# Designing a minibinder against a Microvirga Thaumarchaeal output domain

The site on this target, a Thaumarchaeal output domain-containing protein from Microvirga, is built largely of β-strands and mixes nonpolar side chains with acidic and basic ones. A binder has to cover the greasy patches while giving nearby charges and exposed backbone groups suitable partners. Nothing here has been tested at the bench: all structures and effects on binding are computed.

The target sequence, which may be one domain of the protein: MPSDAIRFTCPACGSSELEATPIVHHLICAYVGPSYDFEARDGHRCPKCLRALRDHDHAAEIVGESARCRLCETEFVVPHDPVQGA

The starting 84-residue minibinder: NHHFEFRSKKKHLVVYLDMDKKGSVSVAIFRVDPKTGKFELANWTRRKRVSFSKFQRIASLIRRLISISSVEEIMREVQRILFN

Predicted starting complex, target first:
């Protein structure tokens, strides 16, 4: 049997070349996406409603963590394992 | 851009399905706390360059599954469409 030392792999292409990024929910306009969607030249901006986000603004929350495949660019939530604890 | 919202009171789920003009499709599945109404993200996926036909098949799939299936089952079936 292979070792238990897995492994999230891309569900589309099977690659283990994954990059983790926070998922943000912009509560006012309902946009959900990884934090890099919000990057702009002048700070952070919601790509749906185009409103600037400030760090102290409670209208946007980190709600999870995604993985992005470096080969095919598919994005998905890494399955949460309840046995891990903190 | 296209946005669909699917809700199940029985399962306490909300699903967002989105497609942008470049064909990027995302699916977000939230669990809804029945006491507070707050959304907690349960699963999410996004794939670039997805056809409108696949987007429509995903919408039909979510409509069928949301009141009878688990988050894991919904996402598994969504990803089968996205990745084939």
């Amino acid at each position: 049997m292979p070792s238990d030392a897995i492994r999230f792999t891309c569900p589309a292409c099977g690659s283990s070349e994954l990059e983790a990024t926070p998922i943000v929910h912009h509560l006012i306009c309902a946009y959900v996406g990884p934090s890099y969607d919000f990057e702009a030249r002048d700070g952070h901006r919601c790509p749906k409603c185009l409103r600037a986000l400030r760090d102290h603004d409670h209208a946007a929350e980190i709600v999870g963590e995604s993985a992005r495949c470096r080969l095919c660019e598919t994005e998905f939530v890494v399955p949460h394992d309840p046995v891990q604890g903190a | 851009n296209h946005h669909f919202e699917f809700r199940s009171k029985k399962k306490h789920l909300v699903v967002y399905l989105d497609m942008d003009k470049k064909g990027s499709v995302s699916v977000a599945i939230f669990r809804v706390d029945p006491k507070t109404g707050k959304f907690e993200l349960a699963n999410w996926t996004r794939r670039k360059r997805v056809s409108f036909s696949k987007f429509q098949r995903i919408a039909s799939l979510i409509r069928r599954l949301i009141s009878i299936s688990s988050v894991e089952e919904i996402m598994r079936e969504v990803q089968r469409i996205l990745f084939n």

The binder's fourth strand lies along the target's E73–V77 strand, with backbone hydrogen bonds from binder W44 to target V77 and from binder R46 to target E75. Its second helix reaches the target's P11–A12 loop. All mutations are in the binder, and each design is made from and compared with the current lead, initially this starting sequence.

## 1. D18E/L41F

Binder D18, on the second strand, has no steady contact, while L41, on the fourth, rests against target I23 and V63. Predicted binding is improved, and this design becomes the current lead.

E18 forms a salt bridge with target K48, and F41 extends the nonpolar contact to target V77. Longer reach and a broader hydrophobic surface are both plausible gains, though their shares cannot be separated.

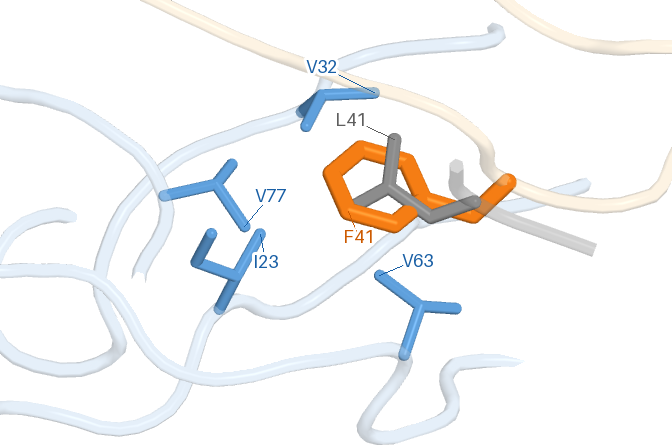
L41F beside target I23, V32, V63 and V77, with the old side chain gray, the new one orange and target residues blue. Here and below, any dashes link polar atoms that lie close in one sampled model; some don't hold up in repeat predictions, and the text doesn't count them.

## 2. K48N/F83I

The binder's own K48, in a loop, forms a salt bridge with target E73, and F83, on the second helix, covers target P11, A12 and T74. The design ranks lower and is set aside.

N48 hydrogen-bonds to E73 instead. I83 keeps P11 and A12 but misses T74, against which binder R47 also stops packing. Thinner coverage of T74 or the lost charge pair could be responsible.

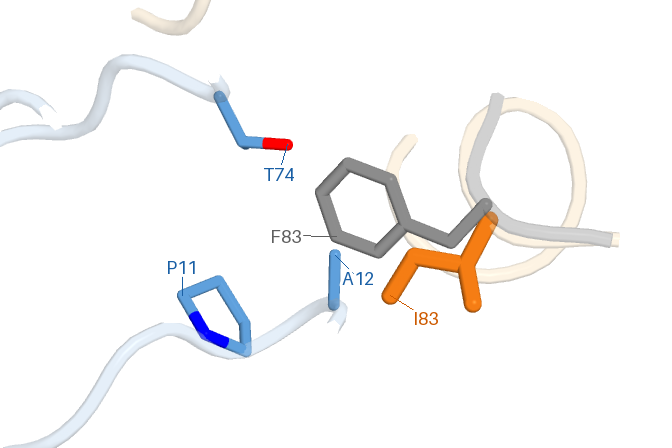
F83I near target P11, A12 and T74.

## 3. F41W/K48R/F83K

Binder F41 sits against target I23, V63 and V77, binder K48 pairs with target E73, and F83 covers the target's P11–A12 loop and T74. The combination is predicted to be severely damaging and is dropped.

No reliable binding geometry emerges. Arginine preserves the charge at 48, so suspicion falls more on the bulky tryptophan or on lysine facing a mostly nonpolar patch.

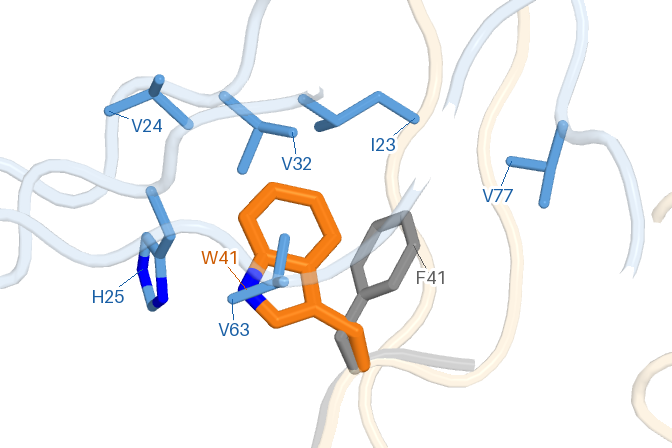
F41W laid onto the earlier design's pose, near target I23, V32, V63 and V77.

## 4. E18Q/R46M

Binder E18 pairs with target K48. Binder R46 forms salt bridges with target D37 and E75, hydrogen-bonds to Y31 and leans on P34. Neutralizing both is expected to hurt, and the current lead stands.

The binder shifts: Q18 moves to target Y31 and V32, M46 lies against target S66, E75 and F76, and the backbone bond from 46 to E75 disappears. The charge pairs may have helped hold the strands in register.

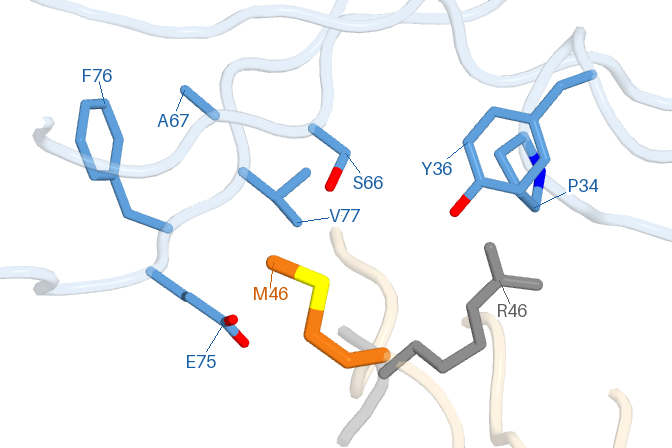
R46M among target P34, Y36, S66, E75 and F76.

## 5. E18D/F41L/Q79E

Binder E18 and F41, which contact target K48 and the I23/V63/V77 patch, revert to their starting residues. Q79, on the second helix, only grazes target P11 and F76. Predicted binding is sharply reduced, so none of this is kept.

D18 scarcely reaches target K48, and L41 loses V77, undoing the gains of design 1. E79 remains marginal. Its charge may add a penalty near nonpolar residues, but the contacts do not establish that.

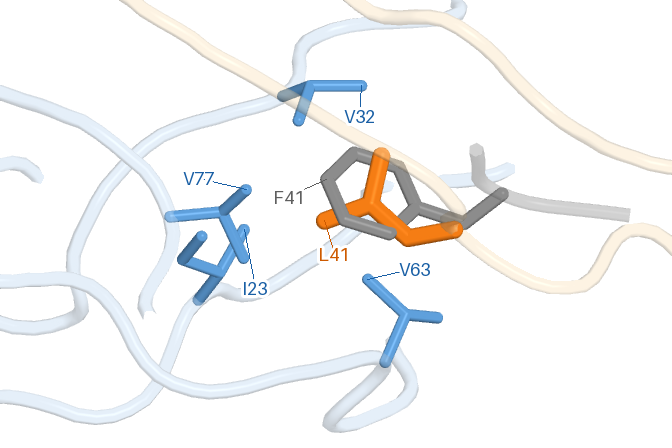
F41L beside target I23, V32, V63 and V77.

## 6. K48P

This mutation removes the loop lysine that pairs with target E73. It is predicted to be advantageous and joins the current lead.

P48 rests against E73, and neighboring binder R49 takes over the salt bridge. Proline restricts the backbone and may hold the loop in a shape that presents R49 well. The gain comes even though binder W44 loses its backbone bond to target V77 and its contacts with I23 and F76.

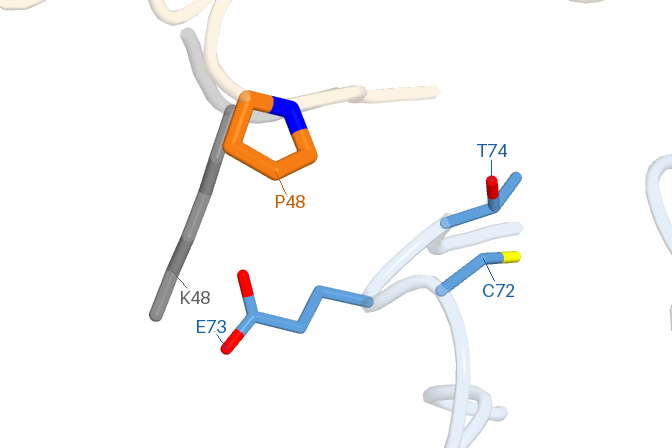
K48P next to target C72, E73 and T74.

## 7. N43H/R46E/Q79I

Binder N43 and Q79 merely brush target V77 and F76, respectively, whereas R46 engages target Y31, P34, D37 and E75. The design ranks far lower and is discarded.

The binder cannot be placed with confidence. Charge reversal is the likeliest cause, since E46 would face two target carboxylates, although the other mutations may contribute.

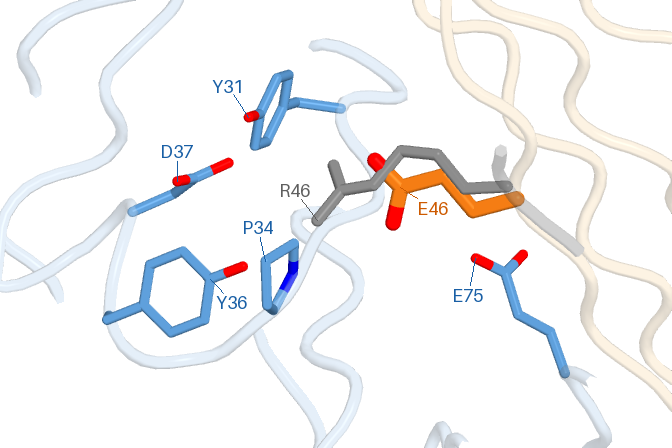
R46E with target Y31, P34, Y36, D37 and E75.

## 8. F30W/F41Y/F83L

Three binder phenylalanines change: F30, on the third strand against target H25 and V32; F41, on the I23/V63/V77 patch; and F83, over P11, A12 and T74. Together the mutations are predicted to destabilize the complex greatly, and they are not retained.

W30 keeps its partners and Y41 adds target V32, but L83 holds only A12. Binder Y16 loses target A30, and binder A28 loses V32. The larger ring at 30 may prop the sheets apart, though it is not tested alone.

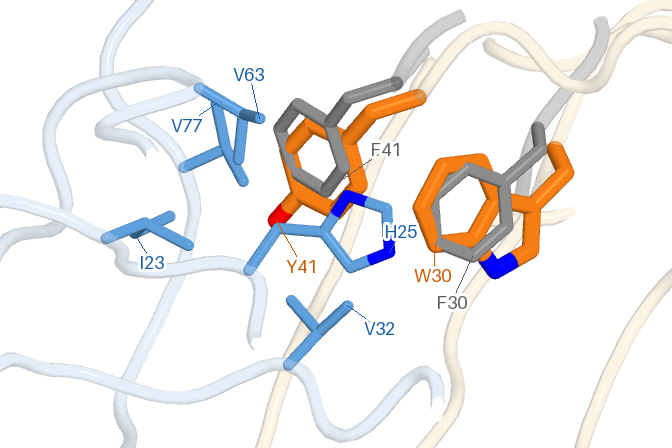
F41Y and F30W near target I23, H25, V32, V63 and V77.

## 9. T45L/F83L

Binder T45, on the fourth strand, hydrogen-bonds to the backbone of target E75, while F83 spans target P11, A12 and T74. Predicted binding is essentially unchanged, and the current lead stays.

L45 trades the hydrogen bond for nonpolar contact with target F76, and L83 keeps P11 and A12 without T74. Both mutations may be harmless, or a gain may offset a loss.

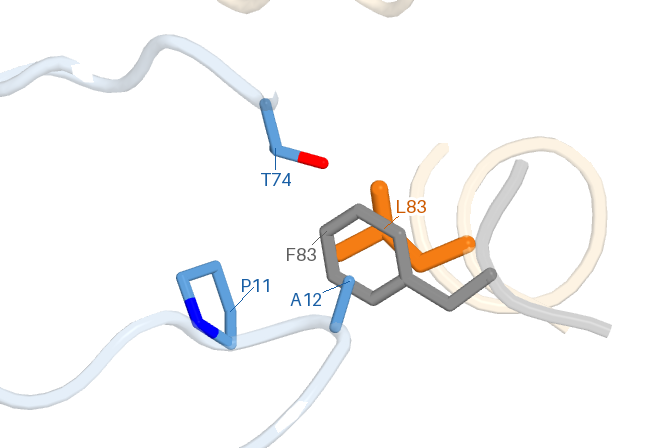
F83L beside target P11, A12 and T74.

## 10. F41Y/R49M/F83L

Binder R49 supplies the salt bridge to target E73, and F41 and F83 cover their respective nonpolar patches. Replacing all three is expected to hurt badly, so the design is dropped.

There is no trustworthy model of the complex. F83L was tolerated alongside T45L, which points toward F41Y or R49M. With proline at 48, losing R49 would leave this loop without a positive partner for E73.

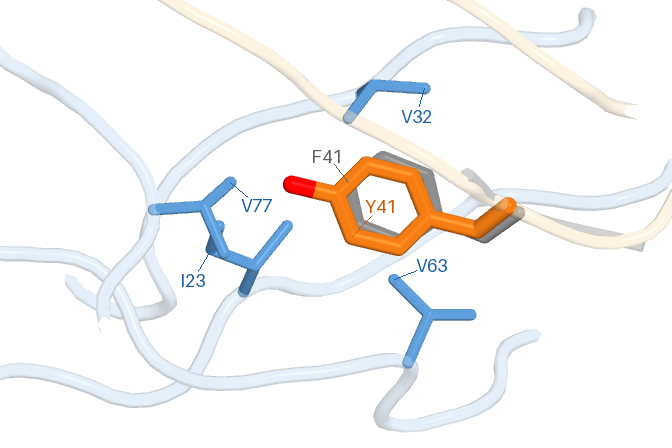
F41Y with target I23, V32, V63 and V77.

## 11. E5T/W44Y/T45L

Binder E5, on the first strand, makes no lasting contact. W44 spreads over target V32, G33, P34, S66, E75 and V77, and T45 bonds to the E75 backbone. The design ranks higher and becomes the current lead.

Y44 lies against target I23, V32, G33 and E75 and hydrogen-bonds to the V32 backbone. L45 meets target F76, while T5 stays off the interface. Binder Y16 gains target H25 and V32, and binder H3 bonds to target K48, although R46 loses its salt bridge to E75. Tyrosine may let the sheets settle closer, but its contribution is not isolated.

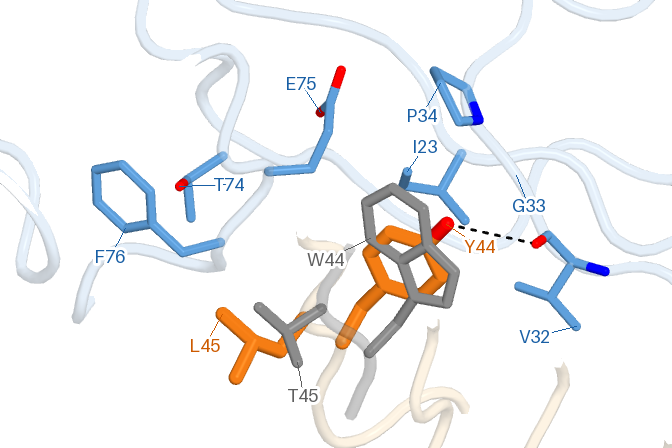
W44Y and T45L among target I23, V32, G33, E75 and F76.

## 12. Y44V

Binder Y44 covers target I23, V32, G33 and E75 and bonds to the V32 backbone. Valine here is predicted to be highly damaging, so tyrosine stays.

V44 only skims the surrounding residues. Binder Y16 loses target H25, and binder R46 loses a hydrogen bond to target Y36 while regaining its E75 salt bridge. Valine suits a β-strand but appears too short to fill this central space, and its side chain cannot hydrogen-bond.

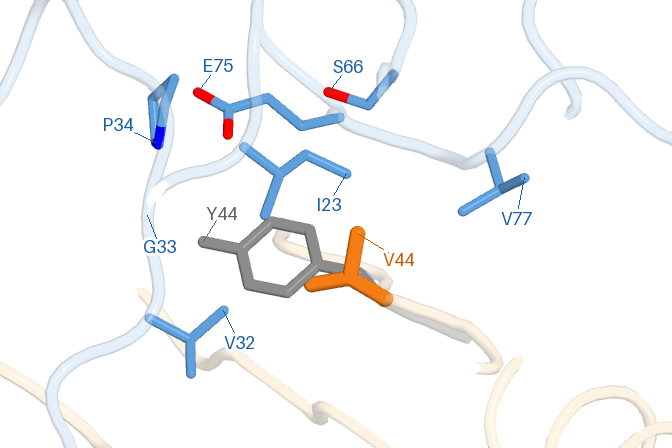
Y44V near target I23, V32, G33, P34, E75 and V77.

## 13. E18G/F41L/L45E

Binder E18 pairs with target K48, F41 now touches target G64 as well as I23, V63 and V77, and L45 rests on target F76. Predicted binding is greatly reduced, and the current lead is kept.

The binder shifts, and Y44 loses its bond to the target V32 backbone. G18 makes no steady contact, L41 misses G64, and E45 sits near the like charge of target E75. Repulsion and the missing salt bridge probably compound each other.

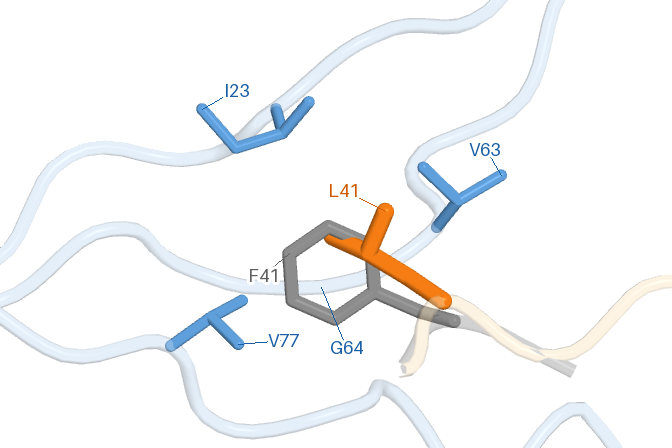
F41L near target I23, V63, G64 and V77, with the old binder laid onto the new pose.

## 14. F41Q/R47E/F83M

Binder R47, on the fourth strand, contacts target A12 and hydrogen-bonds to T74, close to the patch under F83. F41 covers the patch around target V63. This set is predicted to destabilize the complex severely and is not adopted.

No dependable pose is found. Glutamine would put a polar amide on hydrophobic surface, and E47 would add negative charge along a strand bearing target E73 and E75. Either could explain the result, and the effect of M83 is unknown.

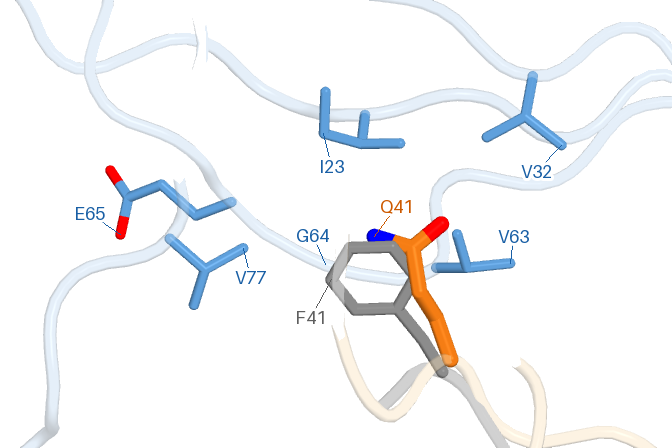
F41Q laid onto the earlier design's pose, near target I23, V63, G64 and V77.

## 15. F41L/Y44W/P48K

Three starting residues return, replacing binder F41 on the V63 patch, Y44 at target V32 and P48 against target E73. The design ranks lower, so the reversions are not kept.

W44 recovers the backbone bond to target V77 but lacks tyrosine's bond to V32. Binder K48 pairs with E73 again, and L41 loses target G64 and V77. The result agrees with designs 1, 6 and 11 without showing which reversion costs most.

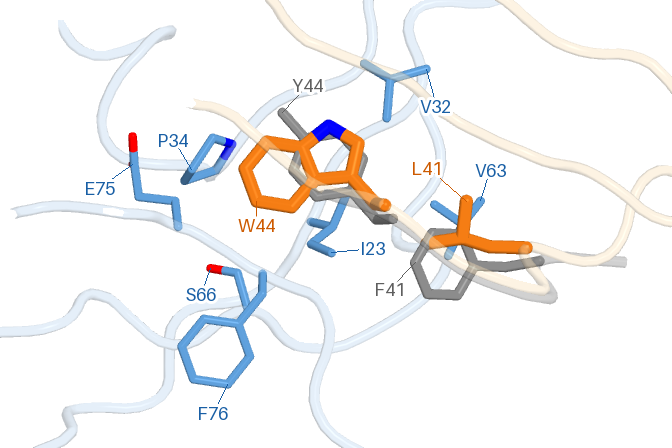
Y44W and F41L among target I23, V32, P34, V63, E75 and F76.

## 16. F39M/F41Y/R46K

Binder F39 makes glancing contact with target H25, and F41 covers target I23, V63, G64 and V77. R46 hydrogen-bonds to target Y31 and Y36 and pairs with D37. The mutations are predicted to be tolerated, with no clear gain, and the current lead stands.

M39 stays peripheral, and Y41 adds a hydrogen bond to the target E65 backbone. K46 loses the tyrosine bonds but keeps the D37 salt bridge and the backbone bond to E75, suggesting that positive charge matters more here than arginine's shape.

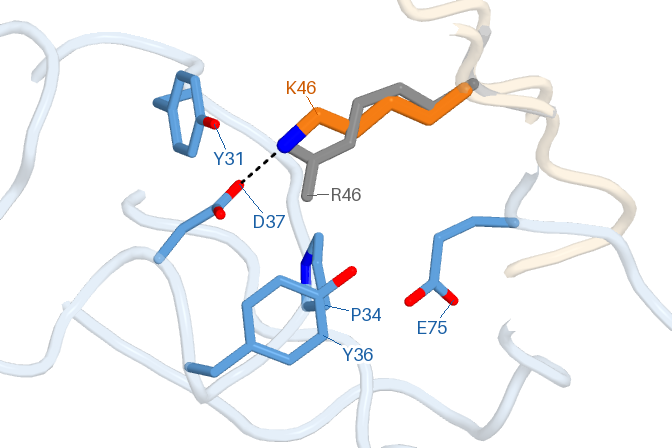
R46K with target Y31, P34, Y36, D37 and E75.

## 17. F41Y

This mutation adds only a hydroxyl to the binder ring covering target I23, V63, G64 and V77. Predicted binding is about the same, and F41 is retained.

Y41 keeps those contacts and bonds to the target E65 backbone, while binder Y44 loses target G33. The new bond may just repay the cost of taking the hydroxyl out of water. This tolerance points toward F30W and R49M in designs 8 and 10, though those had a different parent.

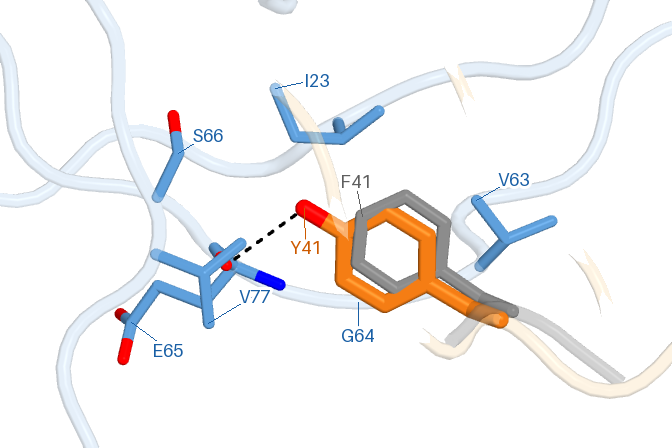
F41Y beside target I23, V63, G64, E65 and V77.

## The resulting binder

Design 11 is the best overall and carries E5T/D18E/L41F/W44Y/T45L/K48P. It ranks far above the start, and its interface is predicted with confidence.

Its sequence: NHHFTFRSKKKHLVVYLEMDKKGSVSVAIFRVDPKTGKFEFANYLRRPRVSFSKFQRIASLIRRLISISSVEEIMREVQRILFN

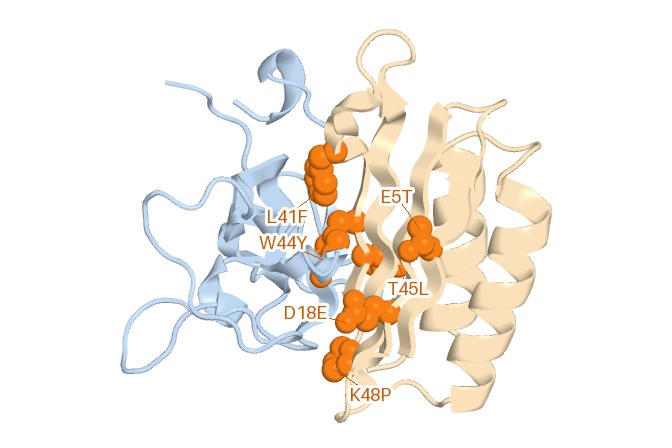
The final complex, with the target pale blue, the binder pale orange and side chains that differ from the start as orange spheres.

## What this target wants

The predictions favor a binder strand laid along target E73–V77, with aromatic side chains covering the adjoining sheet. Binder position 44 does best with tyrosine, which covers target V32 and bonds to its backbone; valine is much poorer. Position 41 suits phenylalanine or tyrosine over target I23, V63 and V77. Binder Y16, A28 and F30 complete the cover around target H25 and V32, L45 meets target F76, and F83 caps target P11, A12 and T74.

Around this core, the favored designs match the target's charges: binder E18 for target K48, arginine or lysine at 46 for target D37, and R49 for target E73, preceded by proline at 48. Binder R47 adds a hydrogen bond to target T74.

Besides a small residue at 44, the predictions argue against acids at binder positions 45–47, removing the charge at 18, 46 or 49, tryptophan at 30 or 41, and glutamine at 41 or lysine at 83. These latter cautions are less certain, because each comes from designs with several mutations.